# Fitting an antibody to a helical face of a TfoX family protein

This site asks a binder to cover nonpolar surface while accommodating the charges around it. The target, a TfoX family protein from Sphingobacteriaceae, presents a helical face where leucines, a valine, a tyrosine and a glycine lie beside lysines and acidic residues. Burying the first group can be favorable, but burying a charge without a partner is costly. All structures and outcomes here come from computed predictions of the interface, not from binding measurements.

Target sequence: MKRMYDLQMADRIRELLVDHEDVIEKMMFNGLCFMVDDKMLICVTNDDLLCRIGEASAAEELGKGTCRQMIMRGRASKHFVYVPIEAAAHEKDLKYWVGLCLNFNPQAESSKRNK

Starting antibody Fv: VH: QVQLQESGPGLVAPSQSLSITCTVSGFSLTSYNINWVRQPPGKGLEWLGMIYSGGTTTYNSALKSRLSISKDNSKSQVFLKMNSLHTDDTARYYCARDEYMNMAYWGQGTTVTVSS VL: DIVLTQSPASLSASVGETVTITCRASGNILFNLAWYQQKQGKSPQLLVYYADLLEDGVPSRFSGSGSGTQYSLKINSLQPDDFGSYYCQHSFPPKTFGGGTKLEIK

Modelled complex:
């Protein structure tokens, strides 16, 4: 079985974003990533949500112990955190994490076309 | 069990500063964000700002230059300061505990009148 | 900042009726909207959060719906205790409130 991400969680996130015009799904970060306005919003792996919530929210949530740092090539990301999928089992918890991602997304650096 | 109570000066002159204290009980300020909201007489609610459990603050964009929110976790107190008062700042001032970015618990509010 | 426009500004209805209050957002806020009730002389109380989730202890005759830029609060079978003001709110910072809807019960 070559399952790369939690299919049910992906469906739940897809439903939350259904009224957004500009959602693209890409395989990235060992999972399925939802791109909003050409910017990574949230990714679903088999075990975690990778949430792009920005520096202020990441510091706050890490301080609460509700998520884990994303380490990339030995460096901690300032904007990204990992949240166990079980921590978003209830709809209010999933909406909280997706809401943090949505709130940051306008400030996020977009993928810009550069050939 | 969860309680918030605002305490303020009642009457303040224009151009002076307002200081209001929110005293909380039944929870720790290190675990919850606290919002400030005001309501002028006969009017609607206006969000002023929030202090995160970790101490970071965010403010209403229109009032940001006049507002300061701080806290003392050990005293279970959150402080609102507003400078350069106008008569339009007359309102009932509330603090409220944030849960999942929603204000589930509110204080009773304290009335501040800005008048000569 | 998100601007929320509520309608109607005021509303009269009889006990037992069903009413709907609406809230329009100036930009897409998806599910980041809450509803508060404020009875005369009292502090606001949270009714609905994340557009359609009912706060614990709130009667099931209250319901929220909507997404994107259009949201509604529906109150089935109005009770005498339901009169007061209702506010929608964009729940993530910078937070903003709608202008309110005053509900009077005859």
């Amino acid at each position: 079985m070559k399952r790369m991400y939690d299919l049910q969680m992906a469906d739940r996130i897809r439903e939350l974003l259904v009224d957004h015009e500009d959602v693209i799904e890409k395989m990235m970060f060992n999972g399925l990533c939802f791109m909003v306005d050409d910017k990574m919003l949230i990714c679903v792996t088999n075990d975690d949500l990778l949430c792009r919530i920005g520096e202020a929210s990441a510091a706050e949530e890490l301080g609460k112990g509700t998520c884990r740092q994303m380490i990339m090539r030995g460096r901690a990301s300032k904007h990204f955190v990992y949240v166990p999928i079980e921590a978003a089992a209830h709809e209010k918890d999933l909406k909280y994490w997706v809401g943090l991602c949505l709130n940051f997304n306008p400030q996020a650096e977009s993928s810009k076309r550069n050939k | 069990q969860v309680q918030l109570q605002e305490s303020g000066p009642g009457l303040v002159a224009p151009s002076q500063s307002l200081s209001i204290t929110c005293t909380v009980s039944g929870f720790s300020l290190t675990s919850y964000n606290i919002n400030w909201v005001r309501q002028p007489p006969g009017k609607g609610l206006e969000w002023l700002g929030m202090i995160y459990s970790g101490g970071t603050t965010t403010y209403n964009s229109a009032l940001k230059s006049r507002l300061s929110i701080s806290k003392d976790n050990s005293k279970s107190q959150v402080f609102l300061k507003m400078n350069s008062l106008h008569t339009d700042d007359t309102a009932r001032y509330y603090c409220a505990r944030d849960e999942y970015m929603n204000m589930a618990y509110w204080g009773q509010g304290t009335t501040v009148t800005v008048s000569s | 900042d998100i601007v929320l426009t509520q309608s109607p500004a005021s509303l009269s209805a009889s006990v037992g009726e069903t009413v709907t209050i609406t809230c329009r957002a100036s930009g897409n806020i998806l599910f980041n909207l809450a509803w508060y009730q404020q009875k005369q002389g009292k502090s606001p109380q949270l009714l609905v959060y994340y557009a359609d989730l009912l706060e614990d202890g709130v009667p099931s005759r209250f319901s929220g719906s909507g997404s994107g830029t259009q949201y509604s609060l529906k109150i089935n079978s109005l009770q005498p205790d339901d009169f007061g003001s209702y506010y929608c709110q964009h729940s993530f910072p910078p937070k903003t409130f709608g202008g309110g809807t005053k509900l009077e019960i005859k």

Antibody residues are marked HC for the heavy chain or LC for the light chain, and unmarked residues belong to the target. Numbering is sequential along each chain.

In the starting model, the light chain lies along the target helix from Glu91 to Asn103 and reaches the loop carrying Asp19 and His20. HC Tyr100 meets the same helix, while CDR-H2 hydrogen bonds to target Glu60. This design is the first lead.

## 1. HC S53F + LC F92Y

HC Ser53 in CDR-H2 hydrogen bonds to target Glu60, and LC Phe92 in CDR-L3 rests against Gly99, Leu100 and Asn103. The pair gives a large predicted loss and is dropped.

The antibody docks differently, with HC Phe53 against target Gln8, Asp11 and Arg12, and LC Tyr92 hydrogen bonded to Glu25. Losing the serine hydroxyl or adding one at a largely nonpolar contact could each undermine the original arrangement.

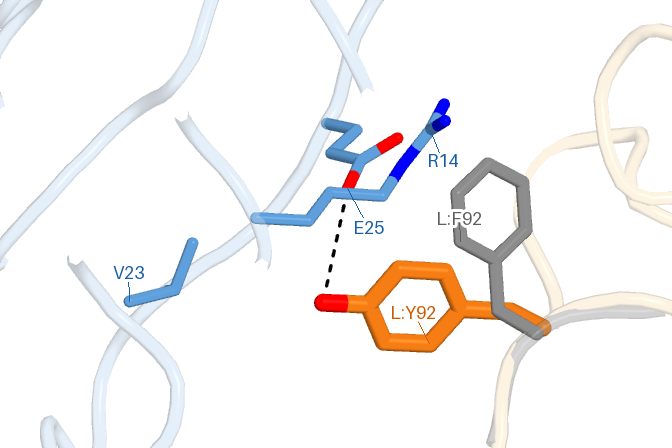
LC F92Y near target Arg14, Val23 and Glu25, with the earlier binder superimposed on the candidate's pose, the old side chain gray, the new one orange and target residues blue. Throughout, dashed lines are the polar contacts of just the one model drawn; only those that persist from model to model count as bonds in the text.

## 2. LC N32Y + LC F92N

LC Asn32 in CDR-L1 only grazes target Gly99 and Leu102, beside the patch that LC Phe92 covers. Predicted affinity decreases sharply, and the starting design stays.

The model finds no reliable placement for this candidate. Tyrosine may be too large so near the helix, or asparagine too polar to replace the phenyl ring; the two effects cannot be separated.

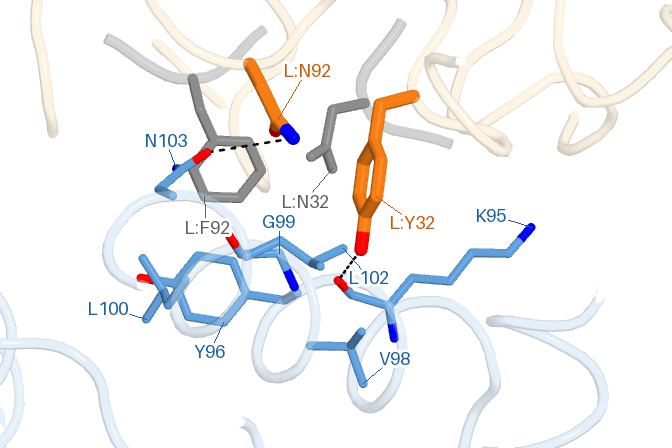
LC N32Y + LC F92N beside the target helix, including Gly99, Leu100, Leu102 and Asn103.

## 3. LC L53E

LC Leu53 in CDR-L2 lies against target Glu91 and Lys92. Glutamate here is predicted to be strongly deleterious and is not kept.

The docking becomes uncertain, leaving no new contacts to interpret. An acid might seem to suit Lys92, but Glu91 is also adjacent. Leucine probably fits by covering the hydrocarbon portions of both without adding charge.

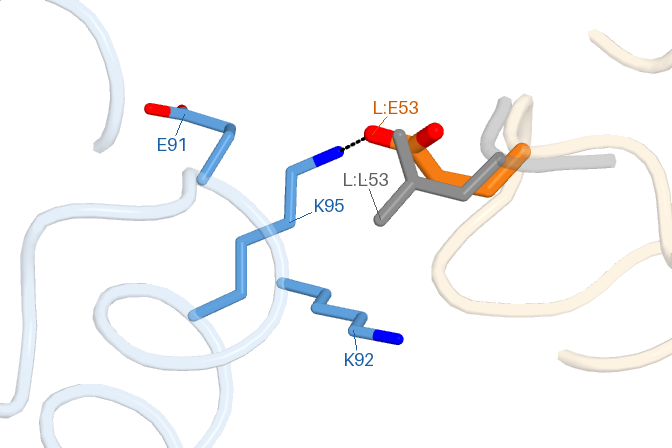
LC L53E with target Glu91, Lys92 and Lys95.

## 4. HC T58Y

HC Thr58 in CDR-H2 makes no consistent contact with the target. The substitution is a predicted gain, and this candidate becomes the current lead.

HC Tyr58 just reaches target Ala56. The longer side chain may extend the edge of the interface, although so light a contact hardly explains the gain.

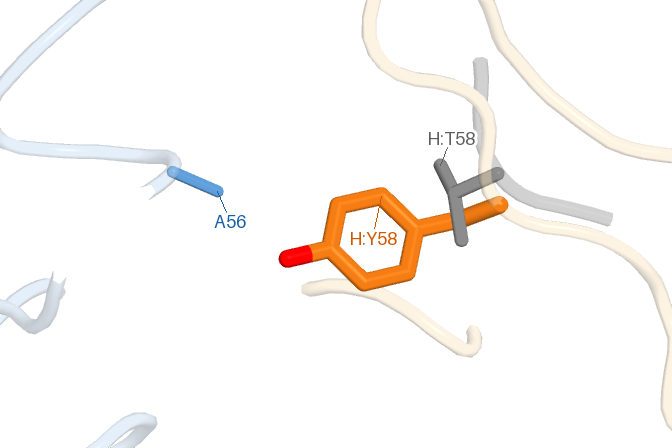
HC T58Y with target Ala56.

## 5. LC L30T + LC F92L

In the current lead, LC Leu30 in CDR-L1 touches target Asp19, His20 and Leu102, while LC Phe92 covers Gly99, Leu100 and Asn103. Together the substitutions are predicted to be neutral, so neither is adopted.

LC Thr30 hydrogen bonds to His20 and stays against Leu102. LC Leu92 keeps Gly99 and Asn103 but gives up Leu100, and LC Phe31 loses contact with Gly99. The added hydrogen bond may offset the reduced packing.

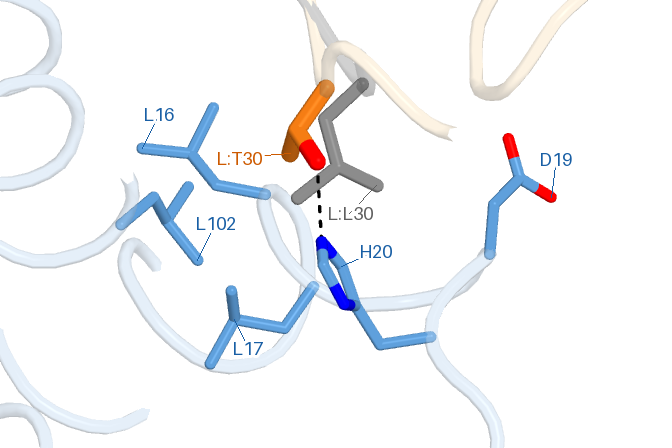
LC L30T among target Leu16, Leu17, Asp19, His20 and Leu102.

## 6. LC N32L

LC Asn32 still sits at the limit of contact with target Gly99 and Leu102. With leucine, predicted affinity increases, and the substitution joins HC T58Y in the current lead.

LC Leu32 settles onto Gly99. Glycine leaves the helix surface open, and a moderately sized nonpolar group plausibly covers it better than an amide. The gain comes despite lost contacts: LC Phe31 leaves Gly99, LC Tyr50 leaves Lys92, and LC Pro93 loses a backbone hydrogen bond with Asn103.

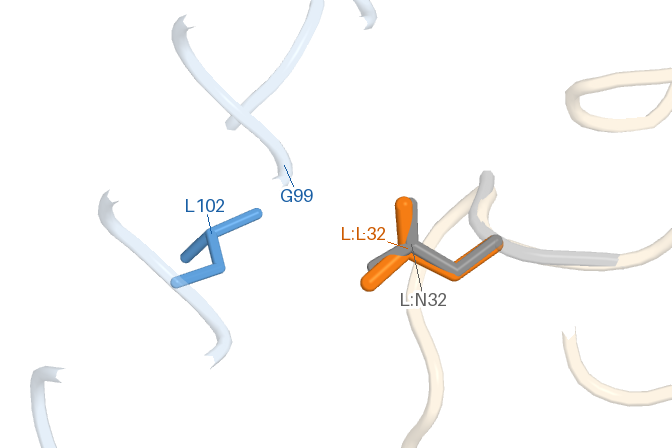
LC N32L with target Gly99 and Leu102.

## 7. HC S31T + LC Y50H

HC Ser31 in CDR-H1 brushes target Lys64. LC Tyr50 in CDR-L2 lies against Lys95 and Tyr96 and makes a backbone hydrogen bond with Lys95. This combination is expected to hurt badly and is discarded.

No dependable complex emerges. The smaller, more polar histidine is the likelier cause, given how closely the tyrosine engages the helix, but HC S31T cannot be excluded.

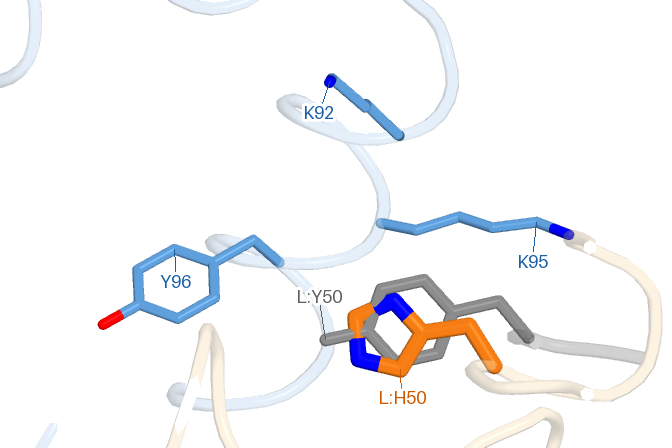
LC Y50H with target Lys92, Lys95 and Tyr96.

## 8. LC Y50R

Here LC Tyr50, the partner of target Lys95 and Tyr96, changes alone. The result is a large predicted loss, and the current lead stands.

Again the antibody cannot be placed with confidence. Arginine removes the aromatic ring and would bring positive charge near Lys92 and Lys95, so lost packing and repulsion may both contribute.

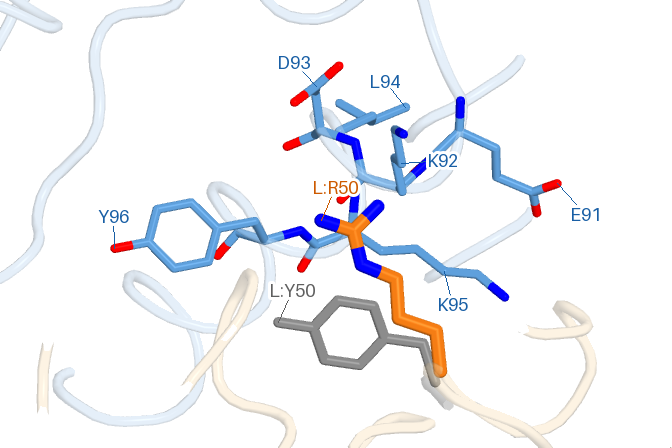
LC Y50R superimposed on the earlier design's pose, beside target Glu91 through Tyr96.

## 9. LC P93R

LC Pro93 in CDR-L3 makes only glancing contact with target Asn103. Arginine is predicted to be harmless but no improvement, and it is not carried forward.

LC Arg93 lies against Asn103 and forms backbone and side-chain hydrogen bonds with it. Meanwhile HC Tyr52, HC Ser53 and HC Gly54 each lose an interaction with Glu60, although HC Asn33 gains one. Gains in one region seem to be paid for in another.

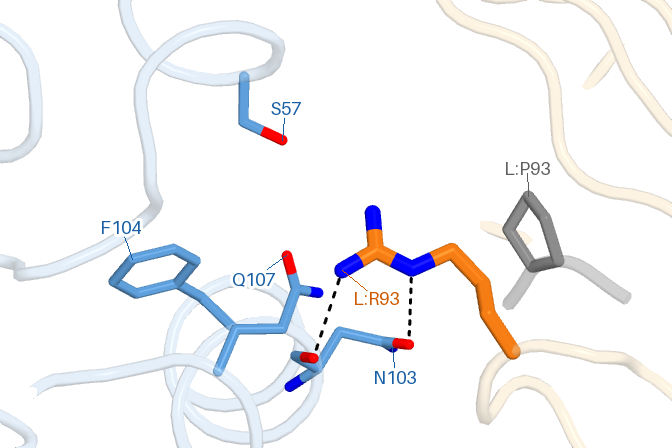
LC P93R with target Ser57, Asn103, Phe104 and Gln107.

## 10. HC G54L + LC F92L

HC Gly54 in CDR-H2 hydrogen bonds through its backbone to target Glu60, and LC Phe92 sits on Gly99, Leu100 and Asn103. Predicted affinity is essentially unchanged, and the current lead is retained.

HC Leu54 trades the hydrogen bond for packing against Ala59 and Glu60. LC Leu92 touches Leu102 and Asn103, while HC Met101 in CDR-H3 picks up Gly99 and Leu100, perhaps compensating for the missing ring.

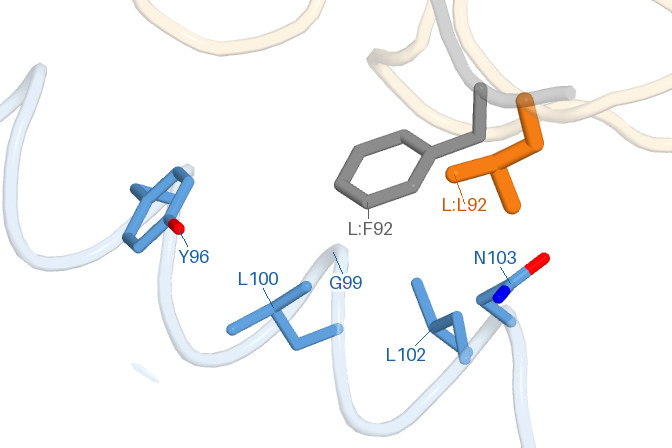
LC F92L with target Tyr96, Gly99, Leu100, Leu102 and Asn103.

## 11. LC F31Q

LC Phe31 in CDR-L1 nestles among target Leu16, Lys95, Val98 and Leu102. Glutamine is predicted to be very harmful, so phenylalanine stays.

LC Gln31 hydrogen bonds to Lys95 but reproduces none of that packing, and HC Tyr100 also loses its packing against Asp93. A polar contact is apparently poor compensation for uncovering this hydrophobic patch.

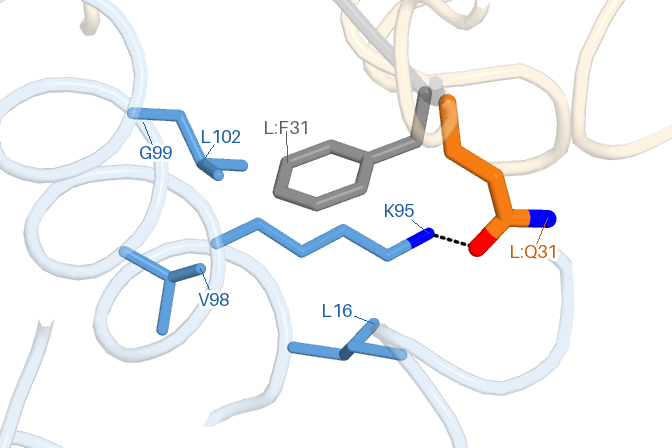
LC F31Q with target Leu16, Lys95, Val98, Gly99 and Leu102.

## 12. LC F92L

This candidate isolates the replacement of LC Phe92, which contacts target Gly99, Leu100 and Asn103. It is predicted to be neutral and is not adopted.

LC Leu92 retains only Asn103, and HC Met101 again takes up Gly99 and Leu100. All three candidates with this leucine hold level, suggesting that a smaller nonpolar side chain suffices, even though the surrounding contacts adjust in different ways.

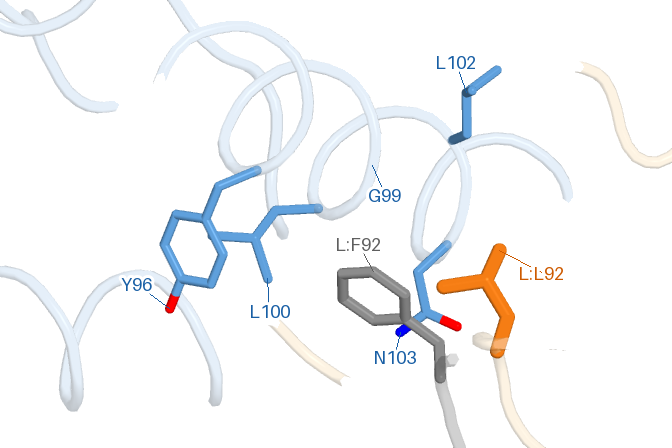
LC F92L beside the target helix, including Gly99, Leu100 and Asn103.

## 13. LC Y50W

A larger aromatic replaces LC Tyr50 against target Lys95 and Tyr96. Predicted affinity decreases steeply, and the current lead keeps its tyrosine.

LC Trp50 preserves both the packing and the backbone hydrogen bond. The losses lie nearby, in the packing of HC Tyr100 on Asp93, LC Tyr49 on Lys92 and LC Leu53 on Glu91. The indole may hold these neighbors away from the helix. Taken with histidine and arginine, this suggests that both size and ring chemistry matter.

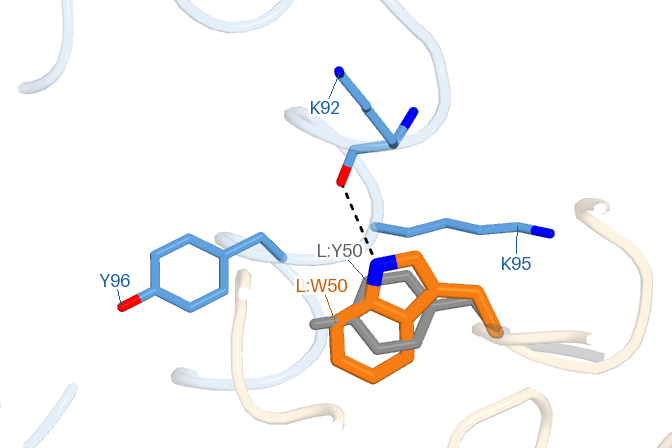
LC Y50W with target Lys92, Lys95 and Tyr96.

## 14. LC Y49Q

LC Tyr49, a framework residue, leans on target Lys92. Glutamine is expected neither to help nor to hurt, and the current lead is unchanged.

LC Gln49 scarcely reaches the lysine, but LC Glu55 now forms a salt bridge with it. That ion pair may make up for the lost ring contact.

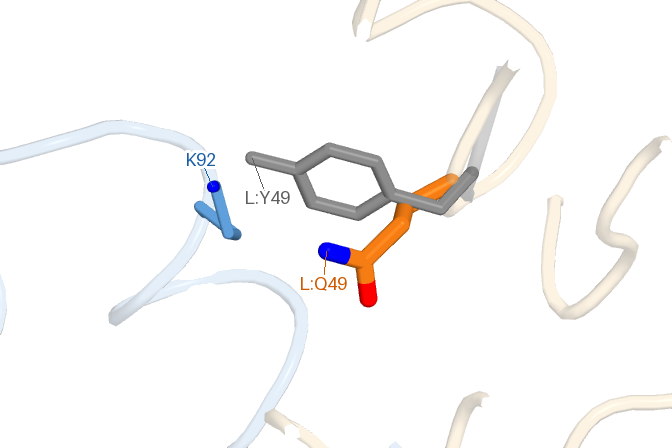
LC Y49Q with target Lys92.

## 15. HC Y52M + LC L30T

HC Tyr52 in CDR-H2 rests against target Glu60, and LC Leu30 touches Asp19, His20 and Leu102. The pair is predicted to be beneficial, and both substitutions enter the current lead.

HC Met52 maintains contact with Glu60. LC Thr30 hydrogen bonds to His20 while keeping Leu102, and LC Gly68 gains a backbone hydrogen bond to Asp19. Better polar pairing with this loop may help. However, LC L30T was also part of a neutral pair, and neither substitution is tested alone, so the gain belongs to the combination.

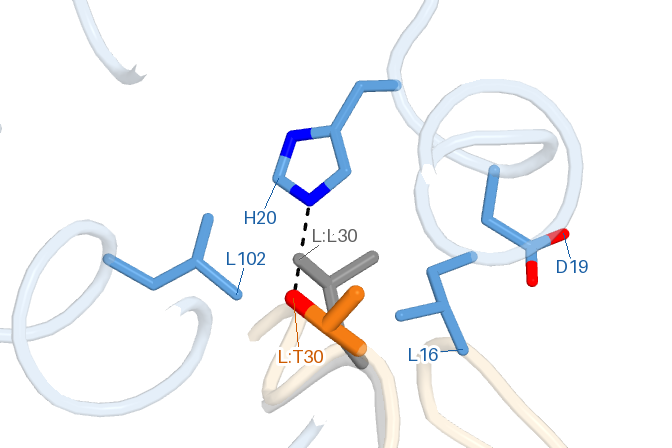
LC L30T with target Leu16, Asp19, His20 and Leu102.

## 16. LC F31L

Leucine keeps the nonpolar character of LC Phe31, which contacts target Leu16, Lys95, Val98 and Leu102. A large predicted loss follows, and the substitution is dropped.

LC Leu31 only skims Leu16 and Lys95 and no longer reaches Val98 or Leu102. Together with the glutamine result, this implies that the patch needs the reach and broad face of the ring as well as its hydrophobicity.

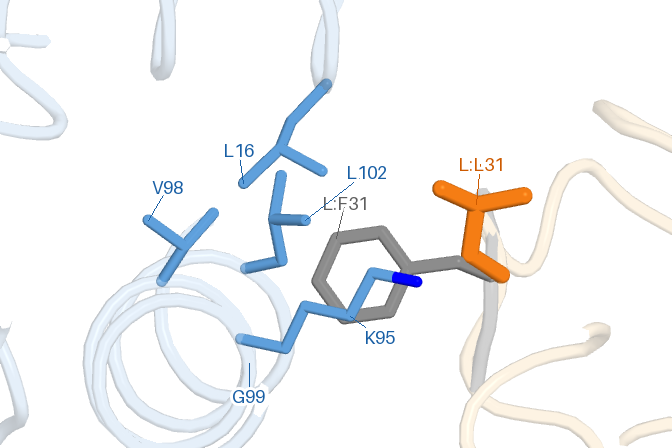
LC F31L with target Leu16, Lys95, Val98, Gly99 and Leu102.

## 17. LC T30H + LC L53R

LC Thr30 hydrogen bonds to target His20 and touches Leu102, while LC Leu53 lies across Glu91 and Lys92. The combination is predicted to be strongly deleterious and is not kept.

The model settles on no trustworthy pose. Histidine may crowd His20, and arginine may be repelled by Lys92. The latter would fit the earlier glutamate result, with either charge meeting a like-charged neighbor, but the arginine is not tested separately.

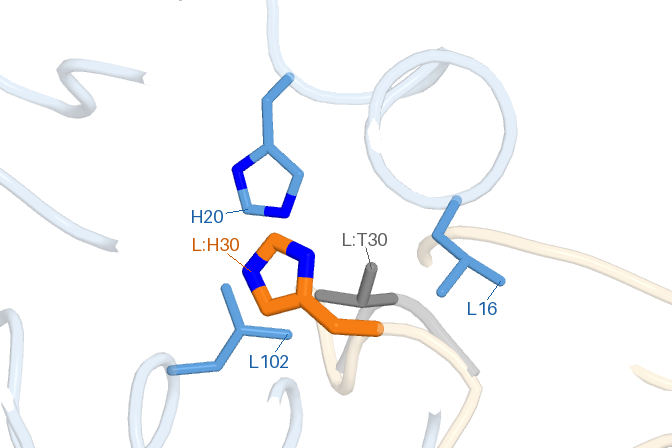
LC T30H superimposed on the earlier design's pose, with target Leu16, His20 and Leu102.

## What this target wants from a binder

The best design is candidate 15, carrying HC Y52M + HC T58Y + LC L30T + LC N32L. It shows a large predicted gain over the start, and its interface is modelled with confidence.

Final sequence: VH: QVQLQESGPGLVAPSQSLSITCTVSGFSLTSYNINWVRQPPGKGLEWLGMIMSGGTTYYNSALKSRLSISKDNSKSQVFLKMNSLHTDDTARYYCARDEYMNMAYWGQGTTVTVSS VL: DIVLTQSPASLSASVGETVTITCRASGNITFLLAWYQQKQGKSPQLLVYYADLLEDGVPSRFSGSGSGTQYSLKINSLQPDDFGSYYCQHSFPPKTFGGGTKLEIK

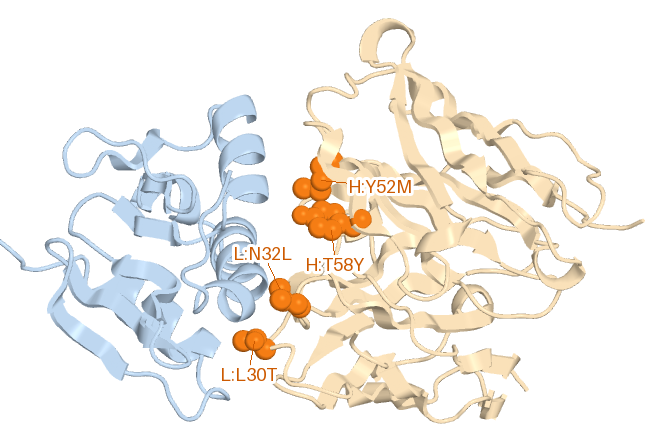
The whole final complex, with the target pale blue, the binder pale orange and side chains that differ from the start as orange spheres.

The predictions favor close, mostly nonpolar packing by the light chain along the target helix. They call for phenylalanine at LC 31 against Leu16, Val98 and Leu102, tyrosine at LC 50 against Lys95 and Tyr96, leucine at LC 53 across Glu91 and Lys92, and leucine at LC 32 over Gly99.

Polar contacts surround this core in the final model, although their individual worth is not isolated. LC Asp52 pairs with Lys95, HC Tyr100 with Asp93, LC Thr30 with His20, and HC Ser53 and HC Gly54 with Glu60. At the edges, the predictions favor HC Tyr58, and HC Met52 together with LC Thr30. They also tolerate LC Leu92, LC Arg93 and LC Gln49, where contacts are exchanged without net benefit.

The predictions argue against a smaller or polar side chain at LC 31, a bulkier or charged one at LC 50, and a charge at LC 53, most clearly a negative one. At LC 31 and LC 50, even conservative substitutions are expected to cost a great deal of affinity.